# Shaping a minibinder interface with glutamyl-tRNA amidotransferase

The target was glutamyl-tRNA amidotransferase from Campylobacter fetus.

Target sequence: MAKLTEELKEQIIADFHVGKSQNRLAKEYELSPATINKLCKGLEPKYEKKVNIITAIKTELKNESEYQTFTFEQEVNRKLKHSALIYNVQEKAIKKAAEMIEMIDNPQDLSAIIRGIDTASLTLGVNARHAKTEINTNATATNTIKITRKDING

Starting binder sequence: SERERILAIINQMIEYVASMMESHLAMIDEIDKKDERSEEDEAMEEELLAKLERLLKNFYALKAMRAENQ

In silico complex, binder last:
């Protein structure tokens, strides 16, 4: 009859420290839950948080890479819609916001930041459109005055 | 449209956050490769993991916002 060796005990404890549950350990090592509980009693997982964070990040980065592959054409179209001036200002604001995100503990602040970036970009575009409208309005008014005076005098 | 502009900003932020997470992971990998780890290495890893946790939380929020605007 095979006994629980010291090598096997050490392996089970190492697995526990990386966050494997006692139920999972009982299944993987084909040992009773009571045996696993005795081995792990009084221990706290040392590396569980590190493993969980890194695993989650790698999973989400893989998922995002797959998402970006399917949306490539949409990204090309997005860049074609932005003017060079507005795009440069928006990109700088986004870079600055991203640099601050390591310090943000409240995700609701992300919505406010995103709307702030959009508002700043629209303000630049609105000011440019208003300047064009004033120039065209003045040119139209000048032409109207010439036509009206010509018709009256003529 | 407004929806298209907001989506563009969200996608750019997702790209930058992903790049920062990759950079921090690479720094953790370099610490993990060392034969001996100093107290400075342990403190740096703790700081990097805290930053990664905040980045990941915000990454989830950005992806949720993206889904709401599509």
């Amino acid at each position: 009859m095979a006994k629980l060796t010291e090598e096997l005990k050490e392996q089970i404890i190492a697995d526990f420290h990386v966050g494997k549950s006692q139920n999972r350990l009982a299944k993987e090592y084909e040992l009773s839950p009571a045996t696993i509980n005795k081995l792990c009693k009084g221990l706290e997982p040392k590396y569980e948080k590190k493993v969980n964070i890194i695993t989650a990040i790698k999973t989400e980065l893989k998922n995002e890479s797959e998402y970006q592959t399917f949306t490539f054409e949409q990204e090309v179209n997005r860049k074609l819609k932005h003017s060079a001036l507005i795009y440069n200002v928006q990109e700088k604001a986004i870079k600055k916001a991203a640099e601050m995100i390591e310090m943000i503990d409240n995700p609701q602040d992300l919505s406010a930041i995103i709307r702030g970036i959009d508002t700043a970009s629209l303000t630049l575009g609105v000011n440019a459109r208003h300047a064009k409208t004033e120039i065209n309005t003045n040119a139209t008014a000048t032409n109207t005055i010439k036509i009206t005076r010509k018709d009256i005098n003529g | 449209s407004e929806r298209e502009r907001i989506l563009a900003i969200i996608n750019q932020m997702i790209e930058y956050v992903a790049s920062m997470m990759e950079s921090h992971l690479a720094m953790i990998d370099e610490i993990d490769k060392k034969d001996e780890r100093s107290e400075e290495d342990e403190a740096m890893e703790e700081e990097l993991l805290a930053k990664l946790e905040r980045l990941l939380k915000n990454f989830y929020a950005l992806k949720a916002m993206r889904a709401e605007n599509q």

Every structure and binding outcome described here was predicted by computation rather than measured.

## Along the binder's two helices

The first design put asparagine in place of Gln12, which contacted target Tyr87 and Ile94, and valine in place of Arg54, which contacted target Glu102. When both were introduced, predicted binding was essentially unchanged. Packing survived, while hydrogen bonds to Tyr87 and the Glu102 backbone disappeared, suggesting that they were dispensable. The starting sequence remained the template, the best design so far and the basis for further substitutions.

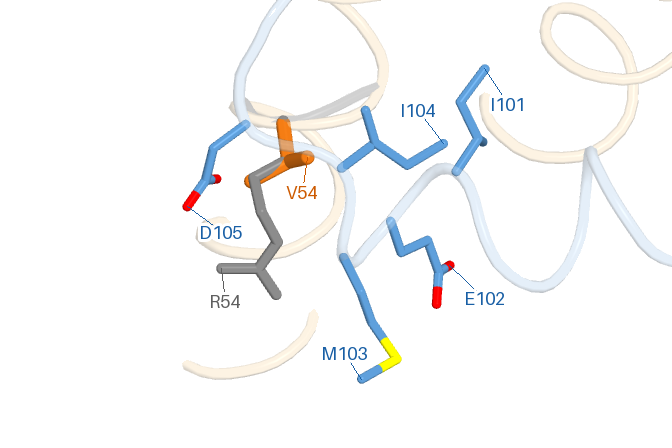
Valine (orange) in place of Arg54 (gray), with target residues Ile101 to Asp105 (blue). The close-ups each come from a single predicted structure, whose polar contacts are dashed; the text goes by what most predictions agree on, which may be fewer bonds.

Next came proline in place of Glu15, which grazed target Gln68, and isoleucine in place of Leu56, which lay against target Ile57 and Glu60. The pair was predicted to leave binding about the same. Ile56 kept both neighbors and added target Ala56, apparently a tolerable change of hydrophobic shape.

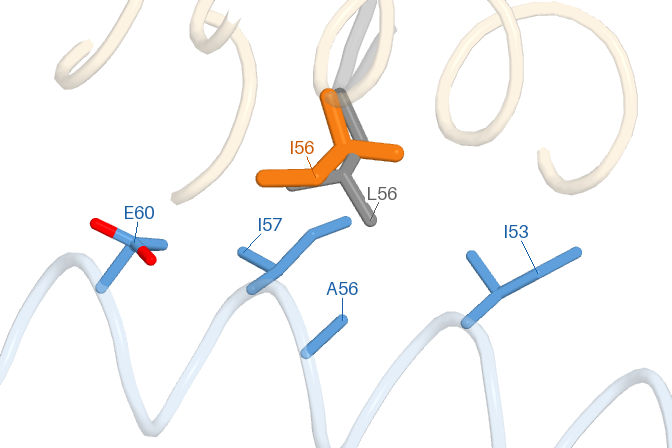
Isoleucine in place of Leu56, with target Ile53, Ala56, Ile57 and Glu60.

With only proline in place of Glu15, the binder's modelled hold was little changed. Pro15 made no lasting target contact. Proline usually strains a helix, but no clear penalty appeared here.

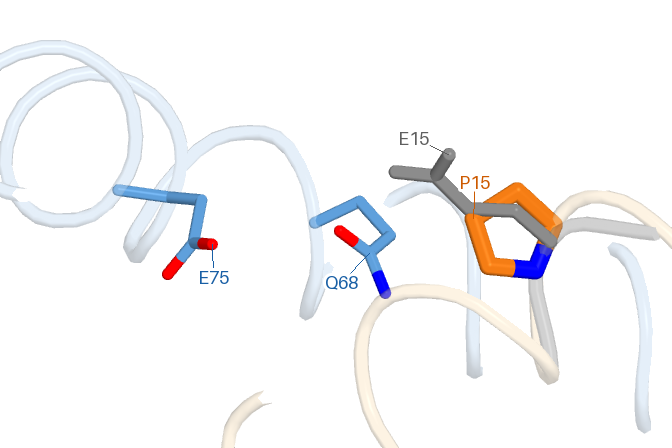
Proline in place of Glu15, with target Gln68 and Glu75.

## The binder's amino terminus

Glutamine in place of Glu4 altered a residue with no consistent target partner. When it was introduced, computed binding stayed much the same. Gln4 also found no partner, which probably explained the indifference to charge.

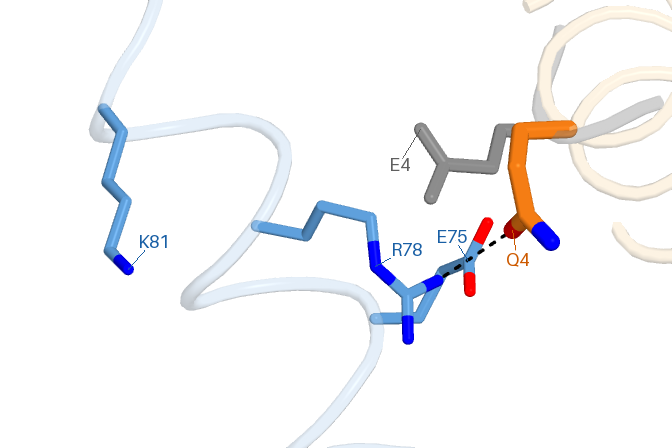
Glutamine in place of Glu4, with target Glu75, Arg78 and Lys81.

Another design combined arginine in place of Glu2, which lacked a regular contact, with valine in place of Ile10, which touched target Ile114. The calculations predicted little change in binding. Val10 preserved the hydrophobic contact, and Arg2 approached the like charge of target Arg115 without evident net cost.

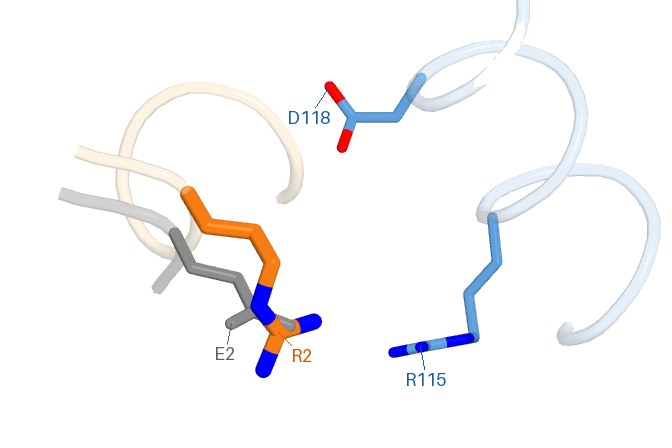
Arginine in place of Glu2, with target Arg115 and Asp118.

## Around target Glu60 and Glu91

Methionine was then tried in place of Glu22, which rested against target Leu61. The predicted hold stayed about the same. Met22 touched the same leucine, so a more hydrophobic side chain seemed to add little.

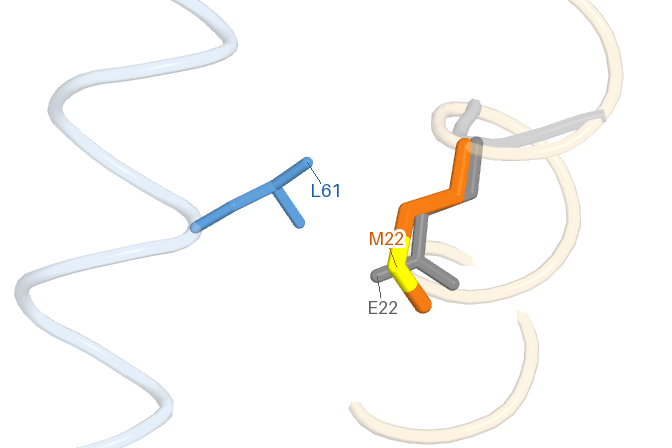
Methionine in place of Glu22, with target Leu61.

Alanine in place of Ile28, which brushed target Lys50 and Ile54, was paired with methionine in place of Leu56, the neighbor of target Ile57 and Glu60. When these entered the template, predicted binding weakened. No reliable bound arrangement emerged, so contacts could not explain the loss, and neither substitution could be singled out.

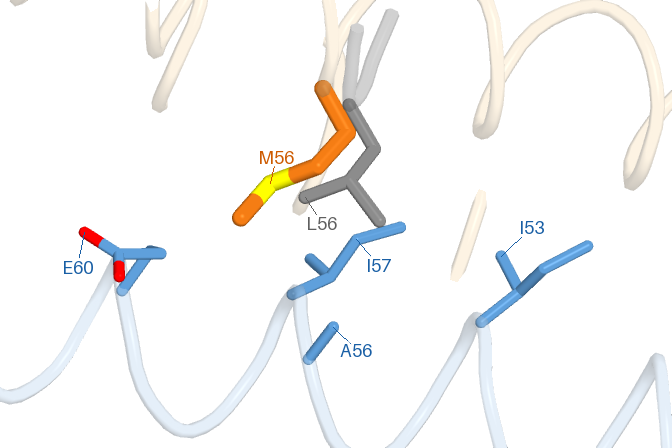
Methionine in place of Leu56, with target Ile53, Ala56, Ile57 and Glu60.

The next design carried arginine in place of both Gln12 and Tyr60. Gln12 had hydrogen-bonded to target Tyr87 and touched Ile94, while Tyr60, on the second helix, had leaned on target Glu60. The pair was predicted to strengthen binding greatly, and this design became the template.

Arg12 formed a salt bridge with target Glu91 and kept the Ile94 contact, despite the nearby positive charge of target Arg78. Arg60 bridged to target Glu60, and binder Asn11 gained contacts with target Thr71 and Gln74. Pairing with acidic residues probably helped, although each arginine's share was unresolved.

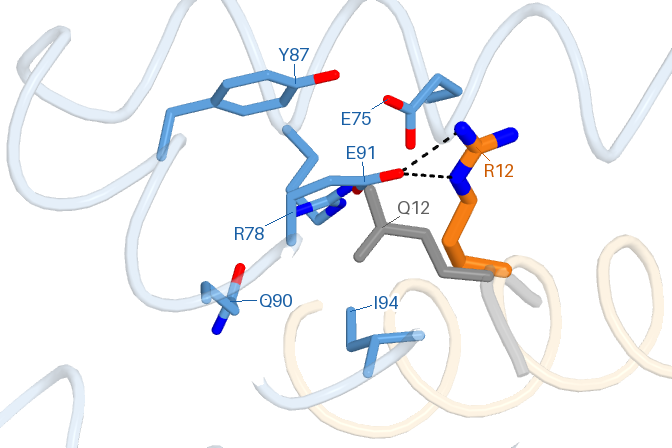
Arginine in place of Gln12, with target Arg78, Tyr87, Glu91 and Ile94.

At the binder's tail, asparagine went in place of Gln70, which hydrogen-bonded to target Tyr67. The modelled hold was essentially unchanged. The shorter Asn70 scarcely reached the tyrosine, suggesting that this bond mattered little.

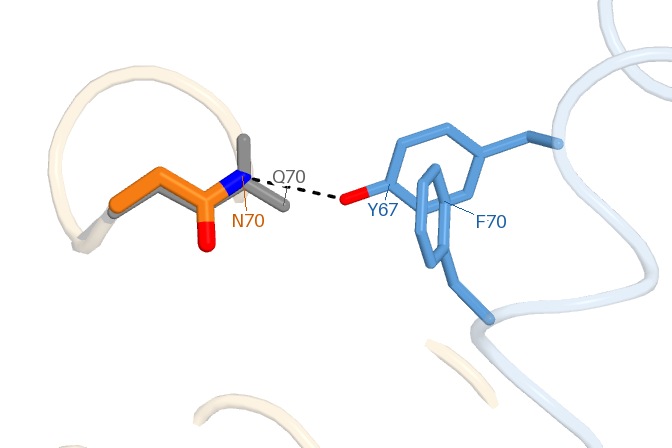
Asparagine in place of Gln70, with target Tyr67 and Phe70.

Valine was next put in place of both Arg12 and Tyr16. Each had engaged target Glu91 and Ile94, and the tyrosine also lay along target Lys95 and Ala98. When both valines were introduced, computed binding weakened. Val12 shifted to target His82 and Ile86, and Val16 made only glancing contacts. Losing the salt bridge and hydrogen bond to Glu91 was a plausible cause.

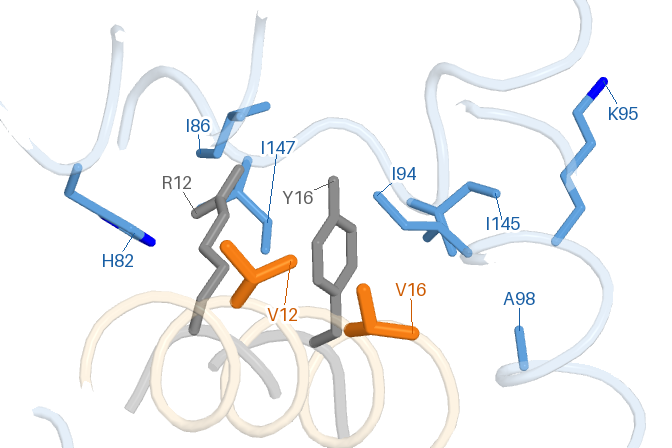
Valine in place of Arg12 and Tyr16, with target His82, Ile86, Ile94 and Ala98.

Valine in place of Arg12 alone, with Tyr16 retained, was predicted to weaken binding. Val12 still touched target Ile94 but could not pair with Glu91, and binder Asn11 lost its contacts. The arginine thus appeared to contribute in its own right, probably through charge and reach.

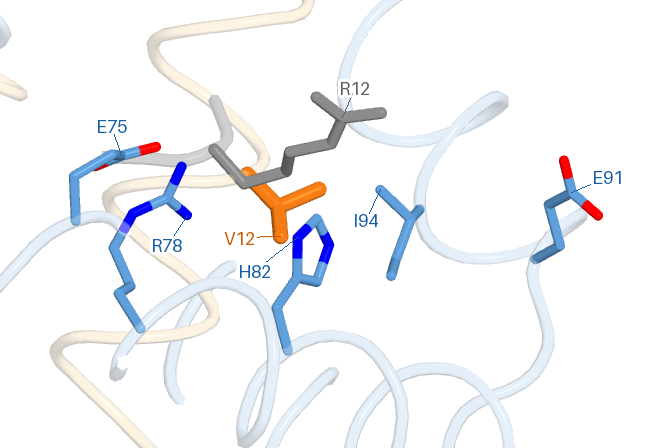
Valine in place of Arg12, with target Arg78, Glu91 and Ile94.

## Charged contacts and hydrophobic surfaces

Isoleucine was put in place of Arg66, which formed a salt bridge with target Glu64 and rested on Tyr67. With this substitution, the predicted hold loosened sharply. Ile66 had no stable target contact, and distant binder Asn11 also disengaged, suggesting that the arginine helped seat the whole binder.

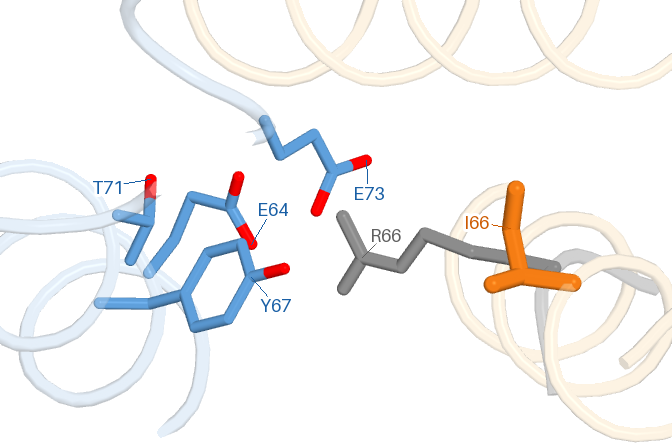
Isoleucine in place of Arg66, with target Glu64 and Tyr67.

Tryptophan in place of Ile9 altered a residue nestled among target Gln90, Ile94, Ile114, Ile117 and Asp118. When it was introduced, modelled binding weakened. Trp9 kept those neighbors, reached target Ser121 and hydrogen-bonded to Asp118, but binder Asn11 lost its contacts, and binder Glu4 lost a salt bridge it had by then formed with target Lys81. The bulky ring may have displaced the first helix.

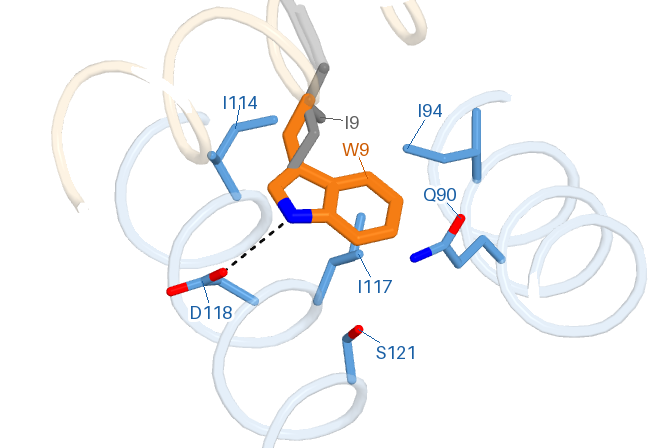
Tryptophan in place of Ile9, with target Ile94, Ile114, Ile117, Asp118 and Ser121.

Lysine followed in place of Arg54, which hydrogen-bonded to the backbone of target Glu102 and touched Glu102, Met103 and Asp105. It was predicted to strengthen binding and joined the template. Lys54 kept only the packing against Glu102, so the contacts did not explain the gain.

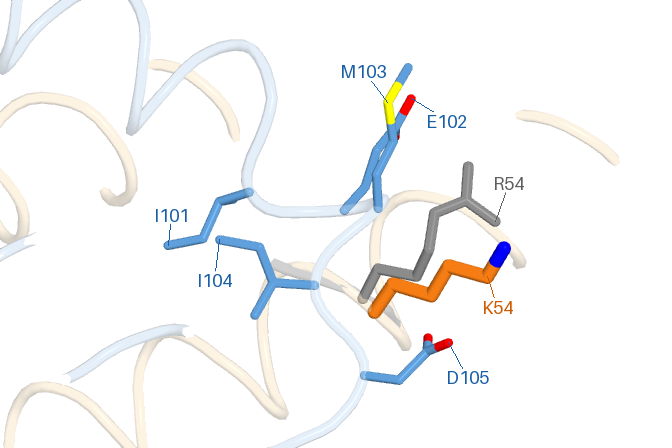
Lysine in place of Arg54, with target Glu102, Met103 and Asp105.

Isoleucine in place of Asn11, which touched target Thr71 and hydrogen-bonded to Gln74, came with alanine in place of Glu15, which had no steady partner. With both, the computed hold tightened, and both were carried forward. Ile11 lay against target Phe70, Thr71 and Gln74, while Ala15 remained unengaged. Hydrophobic packing, alanine's preference for helices, or both may have helped.

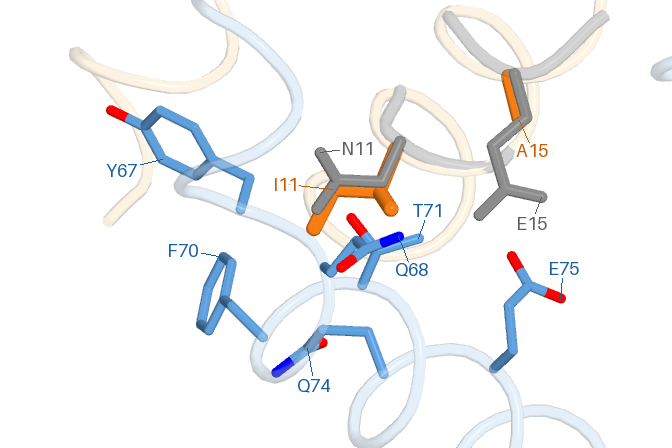
Isoleucine in place of Asn11 and alanine in place of Glu15, with target Phe70, Thr71 and Gln74.

Phenylalanine was tried in place of Lys63, which formed salt bridges with target Glu60 and Glu64. When it was introduced, predicted binding weakened greatly. Phe63 still touched Glu64, but a neutral ring presumably could not replace a positive charge between acidic side chains.

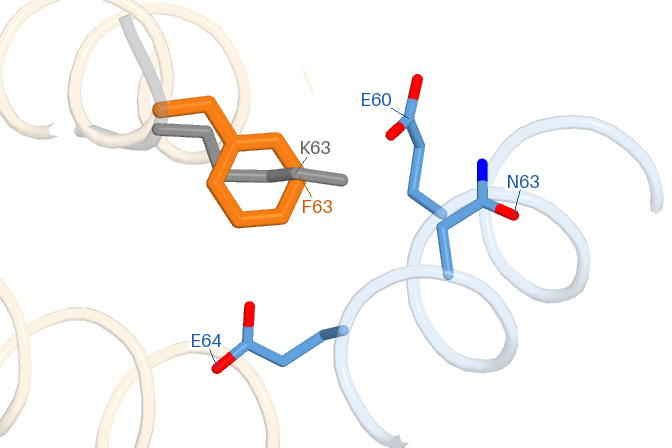
Phenylalanine in place of Lys63, with target Glu60, Asn63 and Glu64.

Glutamate went in place of Met13, which sat among target Ile94, Ala97, Ile101 and Ile114. It was predicted to weaken binding severely. Glu13 held none of these contacts, probably because burying a carboxylate among nonpolar groups is costly.

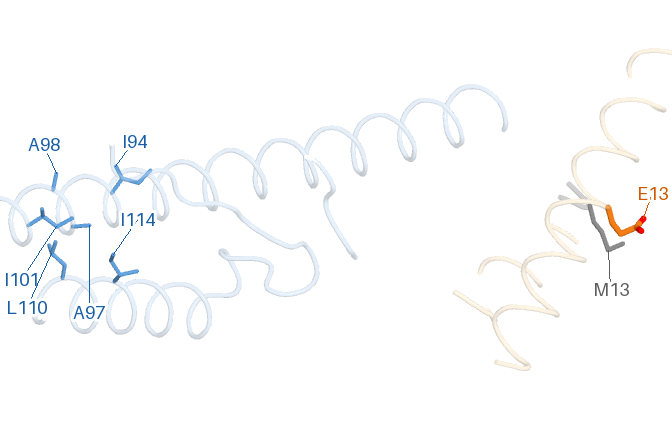
Glutamate in place of Met13, with target Ile94, Ala97, Ile101 and Ile114.

## The whole interface

The best design carried Ile11, Arg12, Ala15, Lys54 and Arg60. Its interface was confidently modelled, and it was predicted to bind far better than the starting design.

Final binder sequence: SERERILAIIIRMIAYVASMMESHLAMIDEIDKKDERSEEDEAMEEELLAKLEKLLKNFRALKAMRAENQ

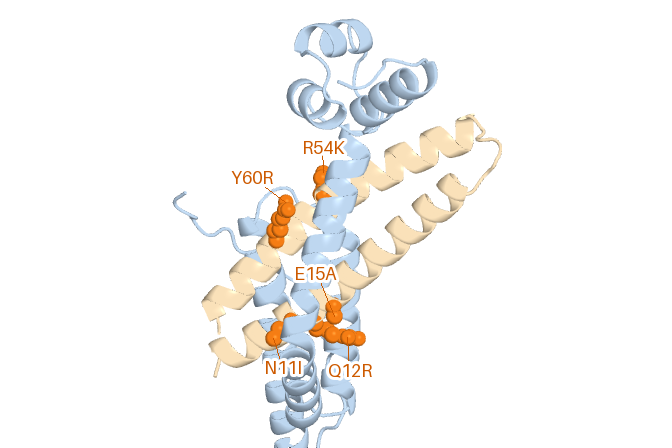
The final complex, with the target pale blue, the binder pale orange and the substituted side chains as orange spheres.

The predictions favored a binder that met the target's hydrophobic patch around Ile94 and Ile114 with moderately sized nonpolar side chains, Ile9 and Met13. Beside these, they favored Arg12 opposite target Glu91, with Tyr16 retained alongside. On the second helix, long positive side chains at 63 and 66, and probably 60, suited target Glu60 and Glu64. Lysine was preferred to arginine at binder position 54, and Ile11 and Ala15 were favored as a pair.

The predictions disfavored a bulky ring at binder position 9, negative charge at 13, and nonpolar replacements for the positive residues at 12, 63 and 66. They also argued against combining alanine at 28 with methionine at 56.